Researcher: The surface to be covered is a patch of helices, strands and loop on an EthD domain-containing protein from Pleosporales, and the binder is a 65-residue minibinder.

The target sequence is MTTTPAKPGVIVTVLYKRTPNLHFNLSYYLSHHFPLAKKLWEPHGMTDGYMVVPKPDSEFAYTVTMHWKDIQAWEEATGDQEEMAELTGDVKNFTNEMPVFVVGNVVS

The starting binder is MMTRKEEVKKKFEEGLEELKKKAKESKSNVGTKLFTGYFQLPFLKEAKDEKKIDELLEEFEKLVQ

Structure prediction before any mutation:
């Protein structure tokens, strides 16, 4: 009998547009914000996360891809008011711009 | 008399509370709406011009609908 790593039920993508005025402190994100997000969200079912720097010709300068066990895990995590305030309160420390969010069910 | 920014902040707080009530009902889209709404609060707090504040409010009102 073998086990196969479970694929995520939900993928959440956060996308920061490449604009002239974008400030994004990648080192702060990697050293503080990402660890904070993992600490708070892994117990709810975030199974993996990837900080990505797209190629220079992409309309997005930075993206974050998060794997979640299922939609219930995502809803549970984002419904925690104190954790959400803590995570979003840290955003000003790494960027000056609202991202675009995509949340989707994995179908394949 | 409340300022424009105080009125918008009140609308945000009321809309977030409504989204939290919907989240307790386990509806599938509410978590994304809560995440987006909570993400918008820091930008509202730092916004200084009325055009930016109006843009944030319009986006938030669509989100809560």

Modeller: All structures and binding effects here are computed, not measured. At the outset, the binder has no reliably predicted position on the target.

Researcher: The first step is Leu34Ile, in the binder's second helix. What is its expected effect on binding?

Modeller: Essentially none is expected. The replacement only moves a branch in a hydrophobic side chain, and the binder's placement stays uncertain. The starting design remains the running best.

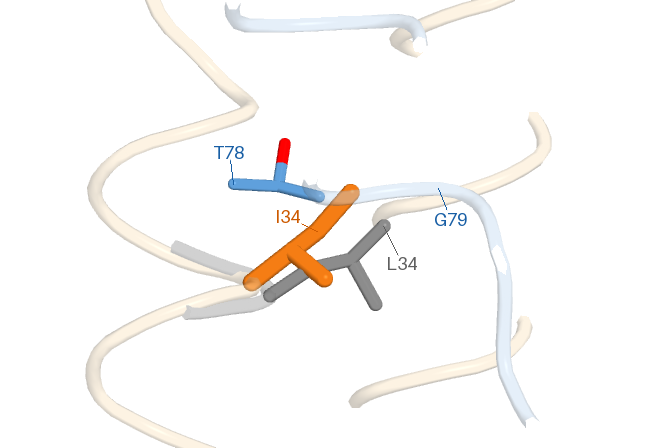
Leu34Ile near target Thr78 and Gly79, with the old side chain gray, the new one orange and target residues blue. Each close-up shows one of several predicted models, with close polar atoms joined by dashes; the discussion ignores those that don't recur across predictions.

Researcher: Would Phe43Tyr, in the same helix, leave the binder binding any differently?

Modeller: Yes, more weakly, by the prediction, so it is dropped. Tyrosine adds a hydroxyl that is costly to bury, but neither version docks reliably enough to establish a cause.

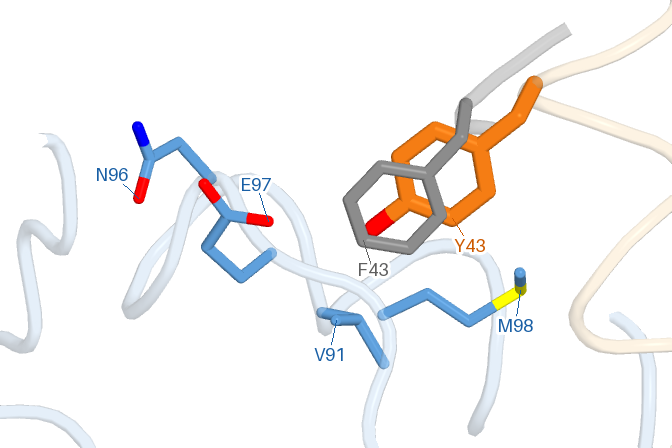
Phe43Tyr beside target Val91, Asn96, Glu97 and Met98.

Researcher: True or false: Gly31Asp, early in that helix, makes a weaker binder.

Modeller: True, it is predicted to be weaker and is not kept. It puts bulk and negative charge where there was no side chain, though there are no dependable contacts to explain the loss.

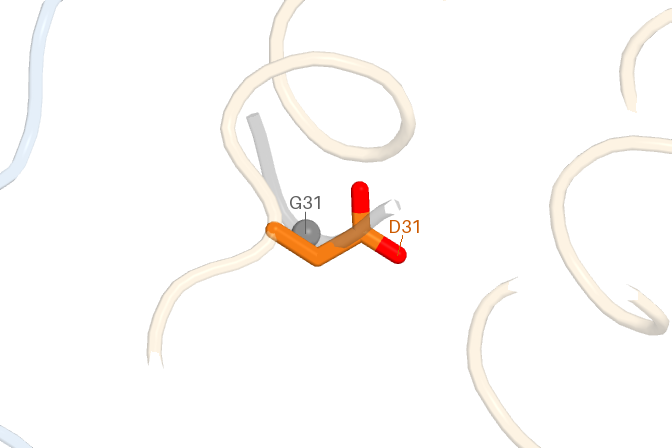
Gly31Asp, with the old binder laid onto the new pose and no target residue near enough to draw.

Researcher: Would the Tyr38Phe variant, changed mid-helix, bind less well than the running best?

Modeller: No, about as well in the model. Removing the hydroxyl leaves the docking unresolved, so this says little about the position. Tyrosine stays.

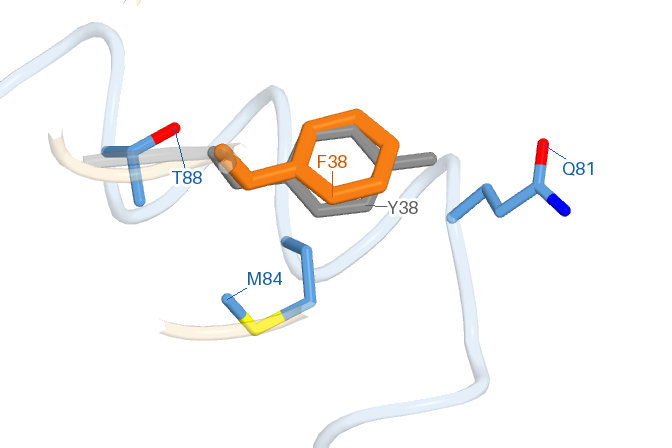
Tyr38Phe beside target Gln81, Met84 and Thr88.

Researcher: What is the expected effect of Ser26Gly, in the loop between the binder's first two helices?

Modeller: It is expected to enhance binding greatly, and it becomes the running best. The binder now has a credible position, yet Gly26 makes no consistent contact with the target. Glycine allows backbone angles that serine disfavors, so it may let the loop turn in a way that presents the second helix properly.

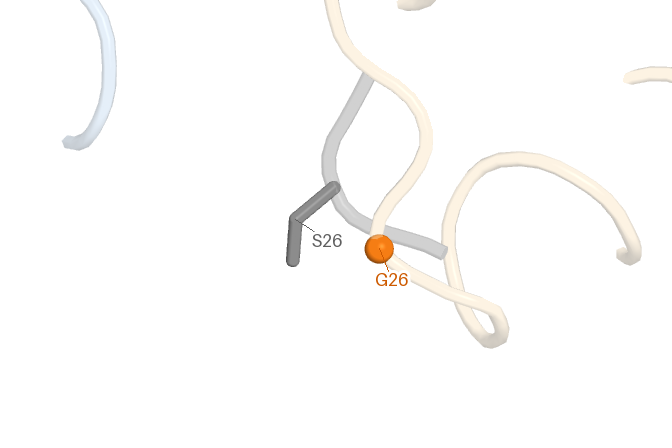
Ser26Gly, with no target residue close enough to show.

Researcher: Would Gln40Leu, in the second helix, change binding relative to this running best?

Modeller: Yes, the prediction is weaker binding, so glutamine stays. Gln40 rests against target Met98, and with leucine the binder's placement becomes uncertain again. Leucine would seem a natural partner for methionine, so the contacts do not explain this.

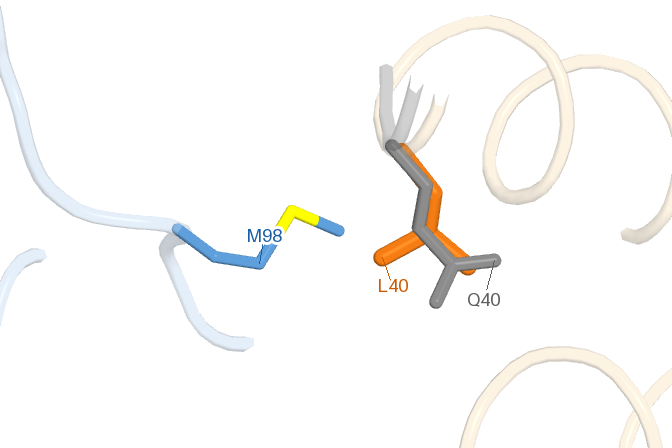
Gln40Leu next to target Met98.

Researcher: True or false: Pro42Ala, within the second helix, weakens binding.

Modeller: False, the modelled binding is stronger, and this is the new running best. Pro42 only grazes target Thr88, whereas alanine sits against it. Proline lacks the backbone NH that a helix needs, so alanine probably gives a more regular helix. Binder Phe35 gains contact with target Val14, and binder Glu46 with target Lys92. In exchange, binder Asn29 and Val30 lose backbone hydrogen bonds to target Glu75, and binder Tyr38 leaves target Thr88.

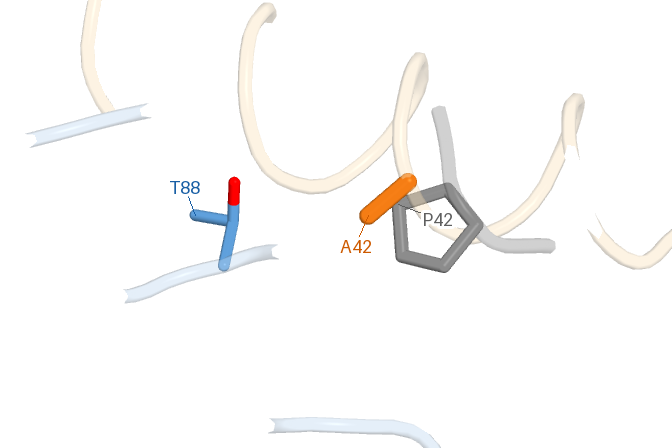
Pro42Ala beside target Thr88.

Researcher: Would Lys20Ile/Gln40Leu, one replacement in each of the first two helices, bind less well?

Modeller: No, it is predicted to bind better, and both are carried forward. Lys20 hydrogen-bonds to target Gln81, while isoleucine lies against it through nonpolar contact. Leu40 meets target Met98 as glutamine did. Binder Leu34 also reaches target Thr78, and binder Tyr38 returns to target Thr88. Gln40Leu fared worse alone, but that was with Pro42 present, so the gain cannot be assigned to either replacement.

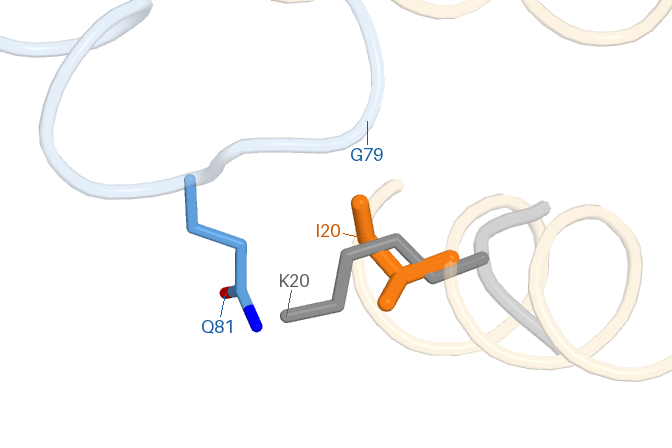
Lys20Ile near target Gly79 and Gln81.

Researcher: What should be expected from Thr32Ile, near the start of the second helix?

Modeller: No real change in predicted binding, so threonine stays. Thr32 hydrogen-bonds to target Trp74 and touches target Val103. Isoleucine gives up that bond, keeps Val103 and adds target Phe101. Target Thr78 loses its backbone hydrogen bond with binder Gly31 and its contact with binder Phe35. The extra hydrophobic contact may roughly offset these losses.

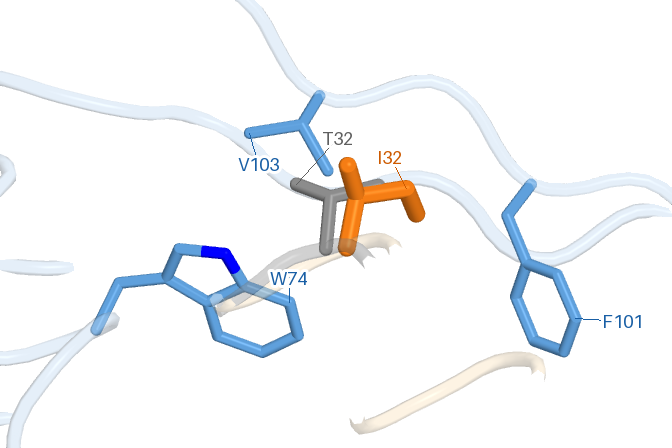
Thr32Ile among target Trp74, Phe101 and Val103.

Researcher: Would Ile20Tyr/Leu40Lys bind any differently?

Modeller: No, essentially no differently in the model, and the running best stands. Tyrosine keeps isoleucine's contact with target Gln81 and adds target Gly79. Lysine still lies along target Met98, presumably using its hydrocarbon stem, while binder Leu34 slips off target Thr78. Both positions may be tolerant, or the effects may cancel.

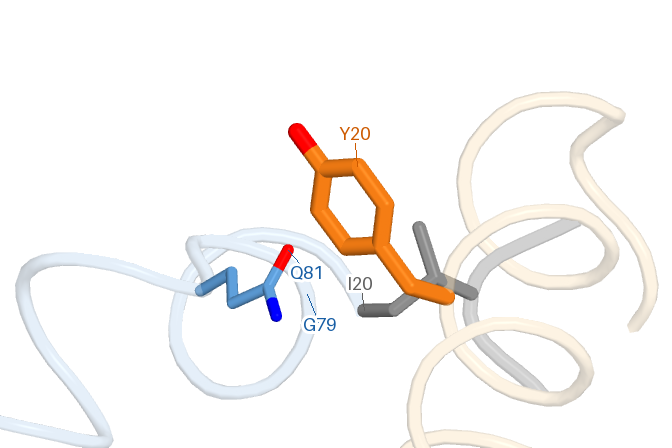
Ile20Tyr near target Gly79 and Gln81.

Researcher: True or false: Phe35Leu/Glu46Leu, both in the second helix, makes a weaker binder.

Modeller: True, it is predicted to be weaker, and the pair is discarded. Phe35 fills a largely hydrophobic pocket of target Val14, Trp41, Trp74, Thr78, Met84 and Phe101. The smaller leucine reaches only Trp74, Met84 and Phe101. The hydrogen bonds from binder Gly31 to target Thr78 and binder Thr32 to target Trp74 also go. Leu46 still touches target Lys92 but lacks glutamate's complementary charge. An underfilled pocket is a plausible cause, though either replacement could contribute.

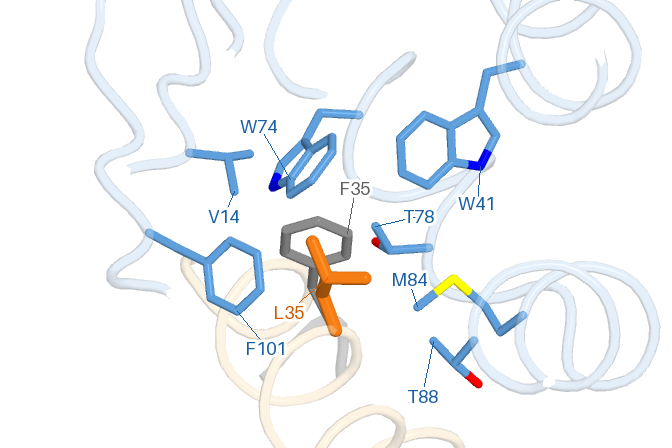
Phe35Leu in the pocket lined by target Val14, Trp41, Trp74, Met84 and Phe101.

Researcher: Would Val30Ala/Glu46His, toward opposite ends of that helix, bind less well?

Modeller: Yes, far less well by the prediction, so neither is kept. In the running best, Val30 again has its backbone hydrogen bond to target Glu75, whereas alanine hardly reaches that residue. Alanine has the same backbone groups, so the helix has probably shifted, and binder Leu34 does lose target Thr78. Histidine stays against target Lys92 without glutamate's negative charge. The two effects cannot be separated.

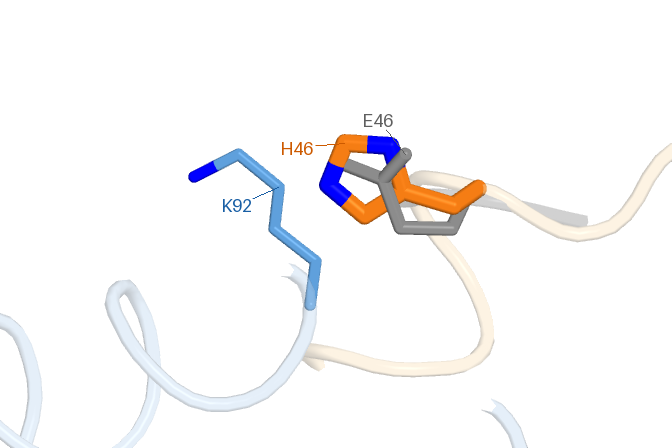
Glu46His next to target Lys92.

Researcher: What is the expected effect of Leu34Tyr/Phe43Met?

Modeller: It is expected to diminish binding greatly, and it is set aside. Tyrosine keeps leucine's contact with target Thr78 and extends to target Gly79 and Gln81. Phe43 touches target Val91 and the loop residues Asn96, Glu97 and Met98, but methionine holds only the loop. Binder Phe35 loses target Val14, and binder Phe39 loses target Thr88. Either replacement might unseat the helix, and the added contacts at the edge do not compensate.

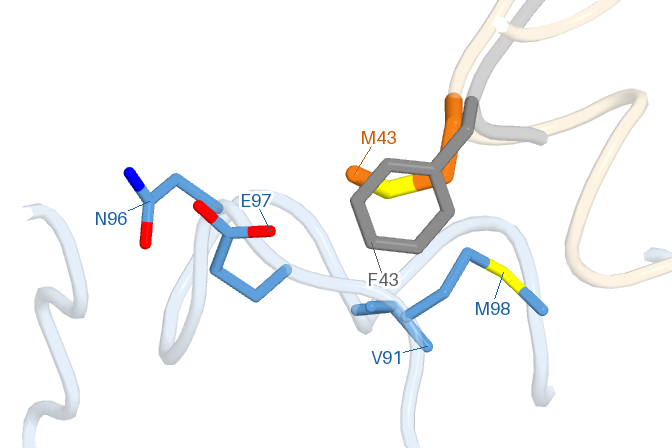
Phe43Met beside target Val91, Asn96, Glu97 and Met98.

Researcher: Would Leu40Phe make a difference to binding?

Modeller: Yes, it is predicted to bind more weakly, so leucine stays. Both side chains meet target Met98, so the ring gains no new partner, and binder Leu34 loses target Thr78. That loss also occurs with Ile20Tyr/Leu40Lys at no evident cost, so it is not a sufficient explanation. A rigid ring may simply fit here less easily than a flexible chain.

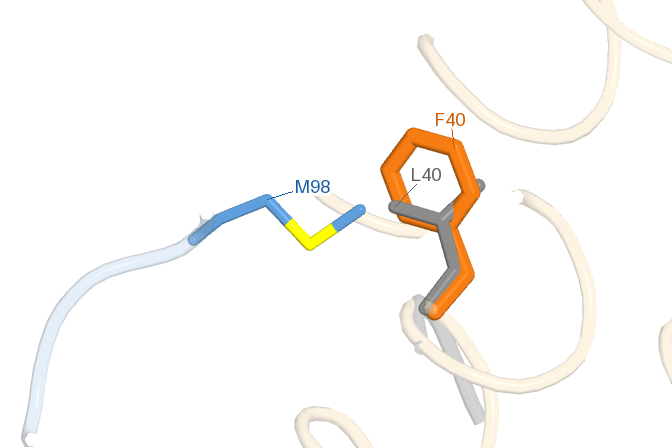
Leu40Phe against target Met98.

Researcher: True or false: Thr36Pro/Leu40Thr, a helical turn apart, weakens binding.

Modeller: True, the predicted binding is much weaker, and the running best is unchanged. Proline touches target Phe101 as Thr36 does, but the short Thr40 only skims target Met98. Binder Phe35 gains target Val12, while target Thr78 loses both that ring and its backbone hydrogen bond with binder Gly31. Proline may distort the helix, and threonine suits helices less than leucine, so both are suspects.

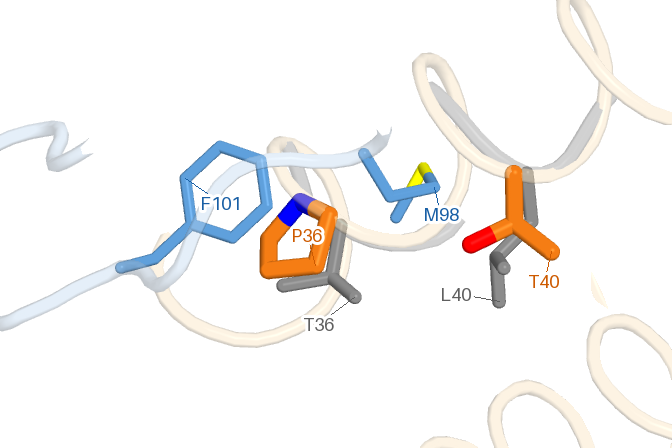
Thr36Pro/Leu40Thr beside target Met98 and Phe101.

Researcher: Would the Phe43Trp variant bind less well?

Modeller: Yes, far less well in the model, so phenylalanine stays. Tryptophan keeps target Asn96, Glu97 and Met98 but loses target Val91, as methionine did. Because this replacement comes alone, it shows that the position is sensitive. With tyrosine also unfavorable earlier, I infer a site that suits the size and shape of a plain phenyl ring.

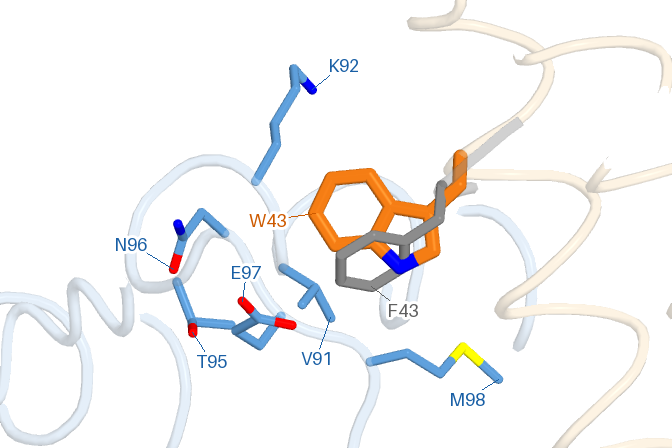
Phe43Trp near target Val91, Lys92 and the loop from Thr95 to Met98.

Researcher: What is the expected effect of Thr36Ile?

Modeller: It is expected to enhance binding, and it becomes the running best. Both residues lie against target Phe101, on a strand. Isoleucine replaces a hydroxyl with hydrocarbon, which probably suits the aromatic ring better while keeping the backbone NH that proline lacks. The gain comes even though binder Phe35 loses contact with target Thr78.

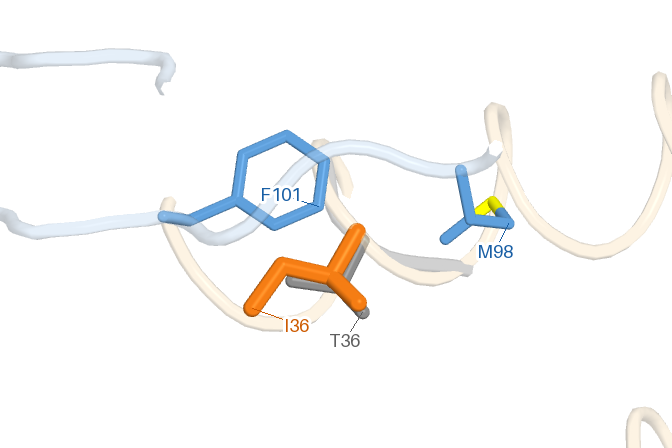
Thr36Ile near target Met98 and Phe101.

Researcher: Would Leu34Lys/Tyr38Phe bind any differently from the running best?

Modeller: Yes, it is predicted to bind far more weakly, and it is not kept. Lys34 retains leucine's contact with target Thr78 and adds both a salt bridge to target Glu75 and a hydrogen bond to its backbone. Phe38 touches target Gln81, Met84 and Thr88, just as tyrosine does. These contacts do not explain the drop, although stripping water from a charge can cost more than a salt bridge repays. Tyr38Phe was neutral only before the binder had a settled position, so lysine cannot take sole blame.

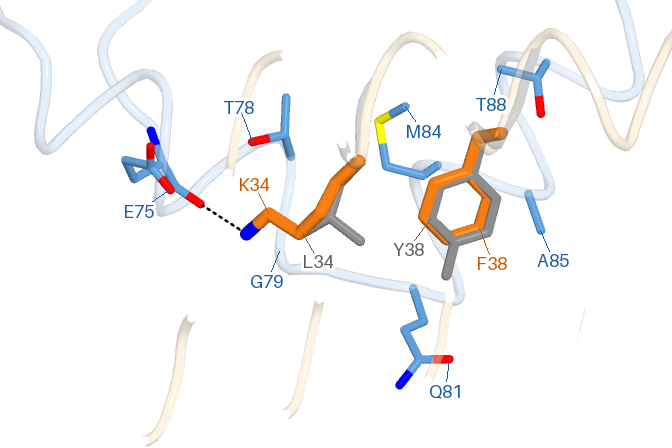
Leu34Lys/Tyr38Phe near target Glu75, Thr78, Gln81, Met84 and Thr88.

Researcher: Which design is best overall?

Modeller: The one carrying Lys20Ile/Ser26Gly/Thr36Ile/Gln40Leu/Pro42Ala. It is predicted to bind far better than the start, with a confidently modelled interface.

Its sequence is MMTRKEEVKKKFEEGLEELIKKAKEGKSNVGTKLFIGYFLLAFLKEAKDEKKIDELLEEFEKLVQ

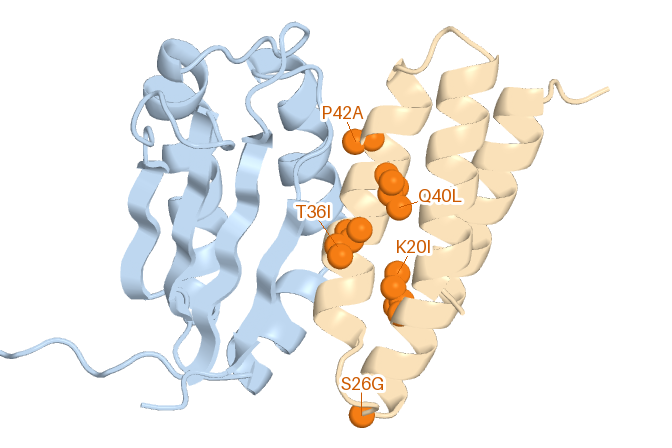
The whole final complex, with the target pale blue, the binder pale orange and the side chains that differ from the start as orange spheres.

Researcher: What does this target want from a binder?

Modeller: The predictions favor a regular helix with a mostly hydrophobic face, preceded by a loop with glycine at binder position 26. Aromatic binder residues carry the center. Phe35 fills the pocket of target Val14, Trp41, Trp74, Met84 and Phe101, and Tyr38 covers target Gln81, Met84 and Thr88. Phe39, never varied, spans target Thr88, Val91, Met98, Pro99 and Phe101, while Phe43 fits between target Val91 and the neighboring loop.

Around them, the predictions favor aliphatic binder residues: Ile36 on target Phe101, a small Ala42 on Thr88, and, less certainly, Leu34 on Thr78, Leu40 on Met98 and Ile20 on Gln81. At one end of the helix, the backbone of binder Val30 and Gly31 hydrogen-bonds to target Glu75, with Gly31 also bonding to Thr78. Binder Thr32 bonds to target Trp74, though isoleucine serves about as well. Toward the other end, binder Glu46 meets target Lys92.

In the binder, the predictions argue against proline within this helix, aspartate at 31, phenylalanine at 40 and larger rings at 43. Shrinking Val30 or Phe35, and replacing Leu34 or Glu46 in the docked binder, also look risky, though that evidence comes from paired replacements. An added contact, even a salt bridge, does not by itself mean better predicted binding.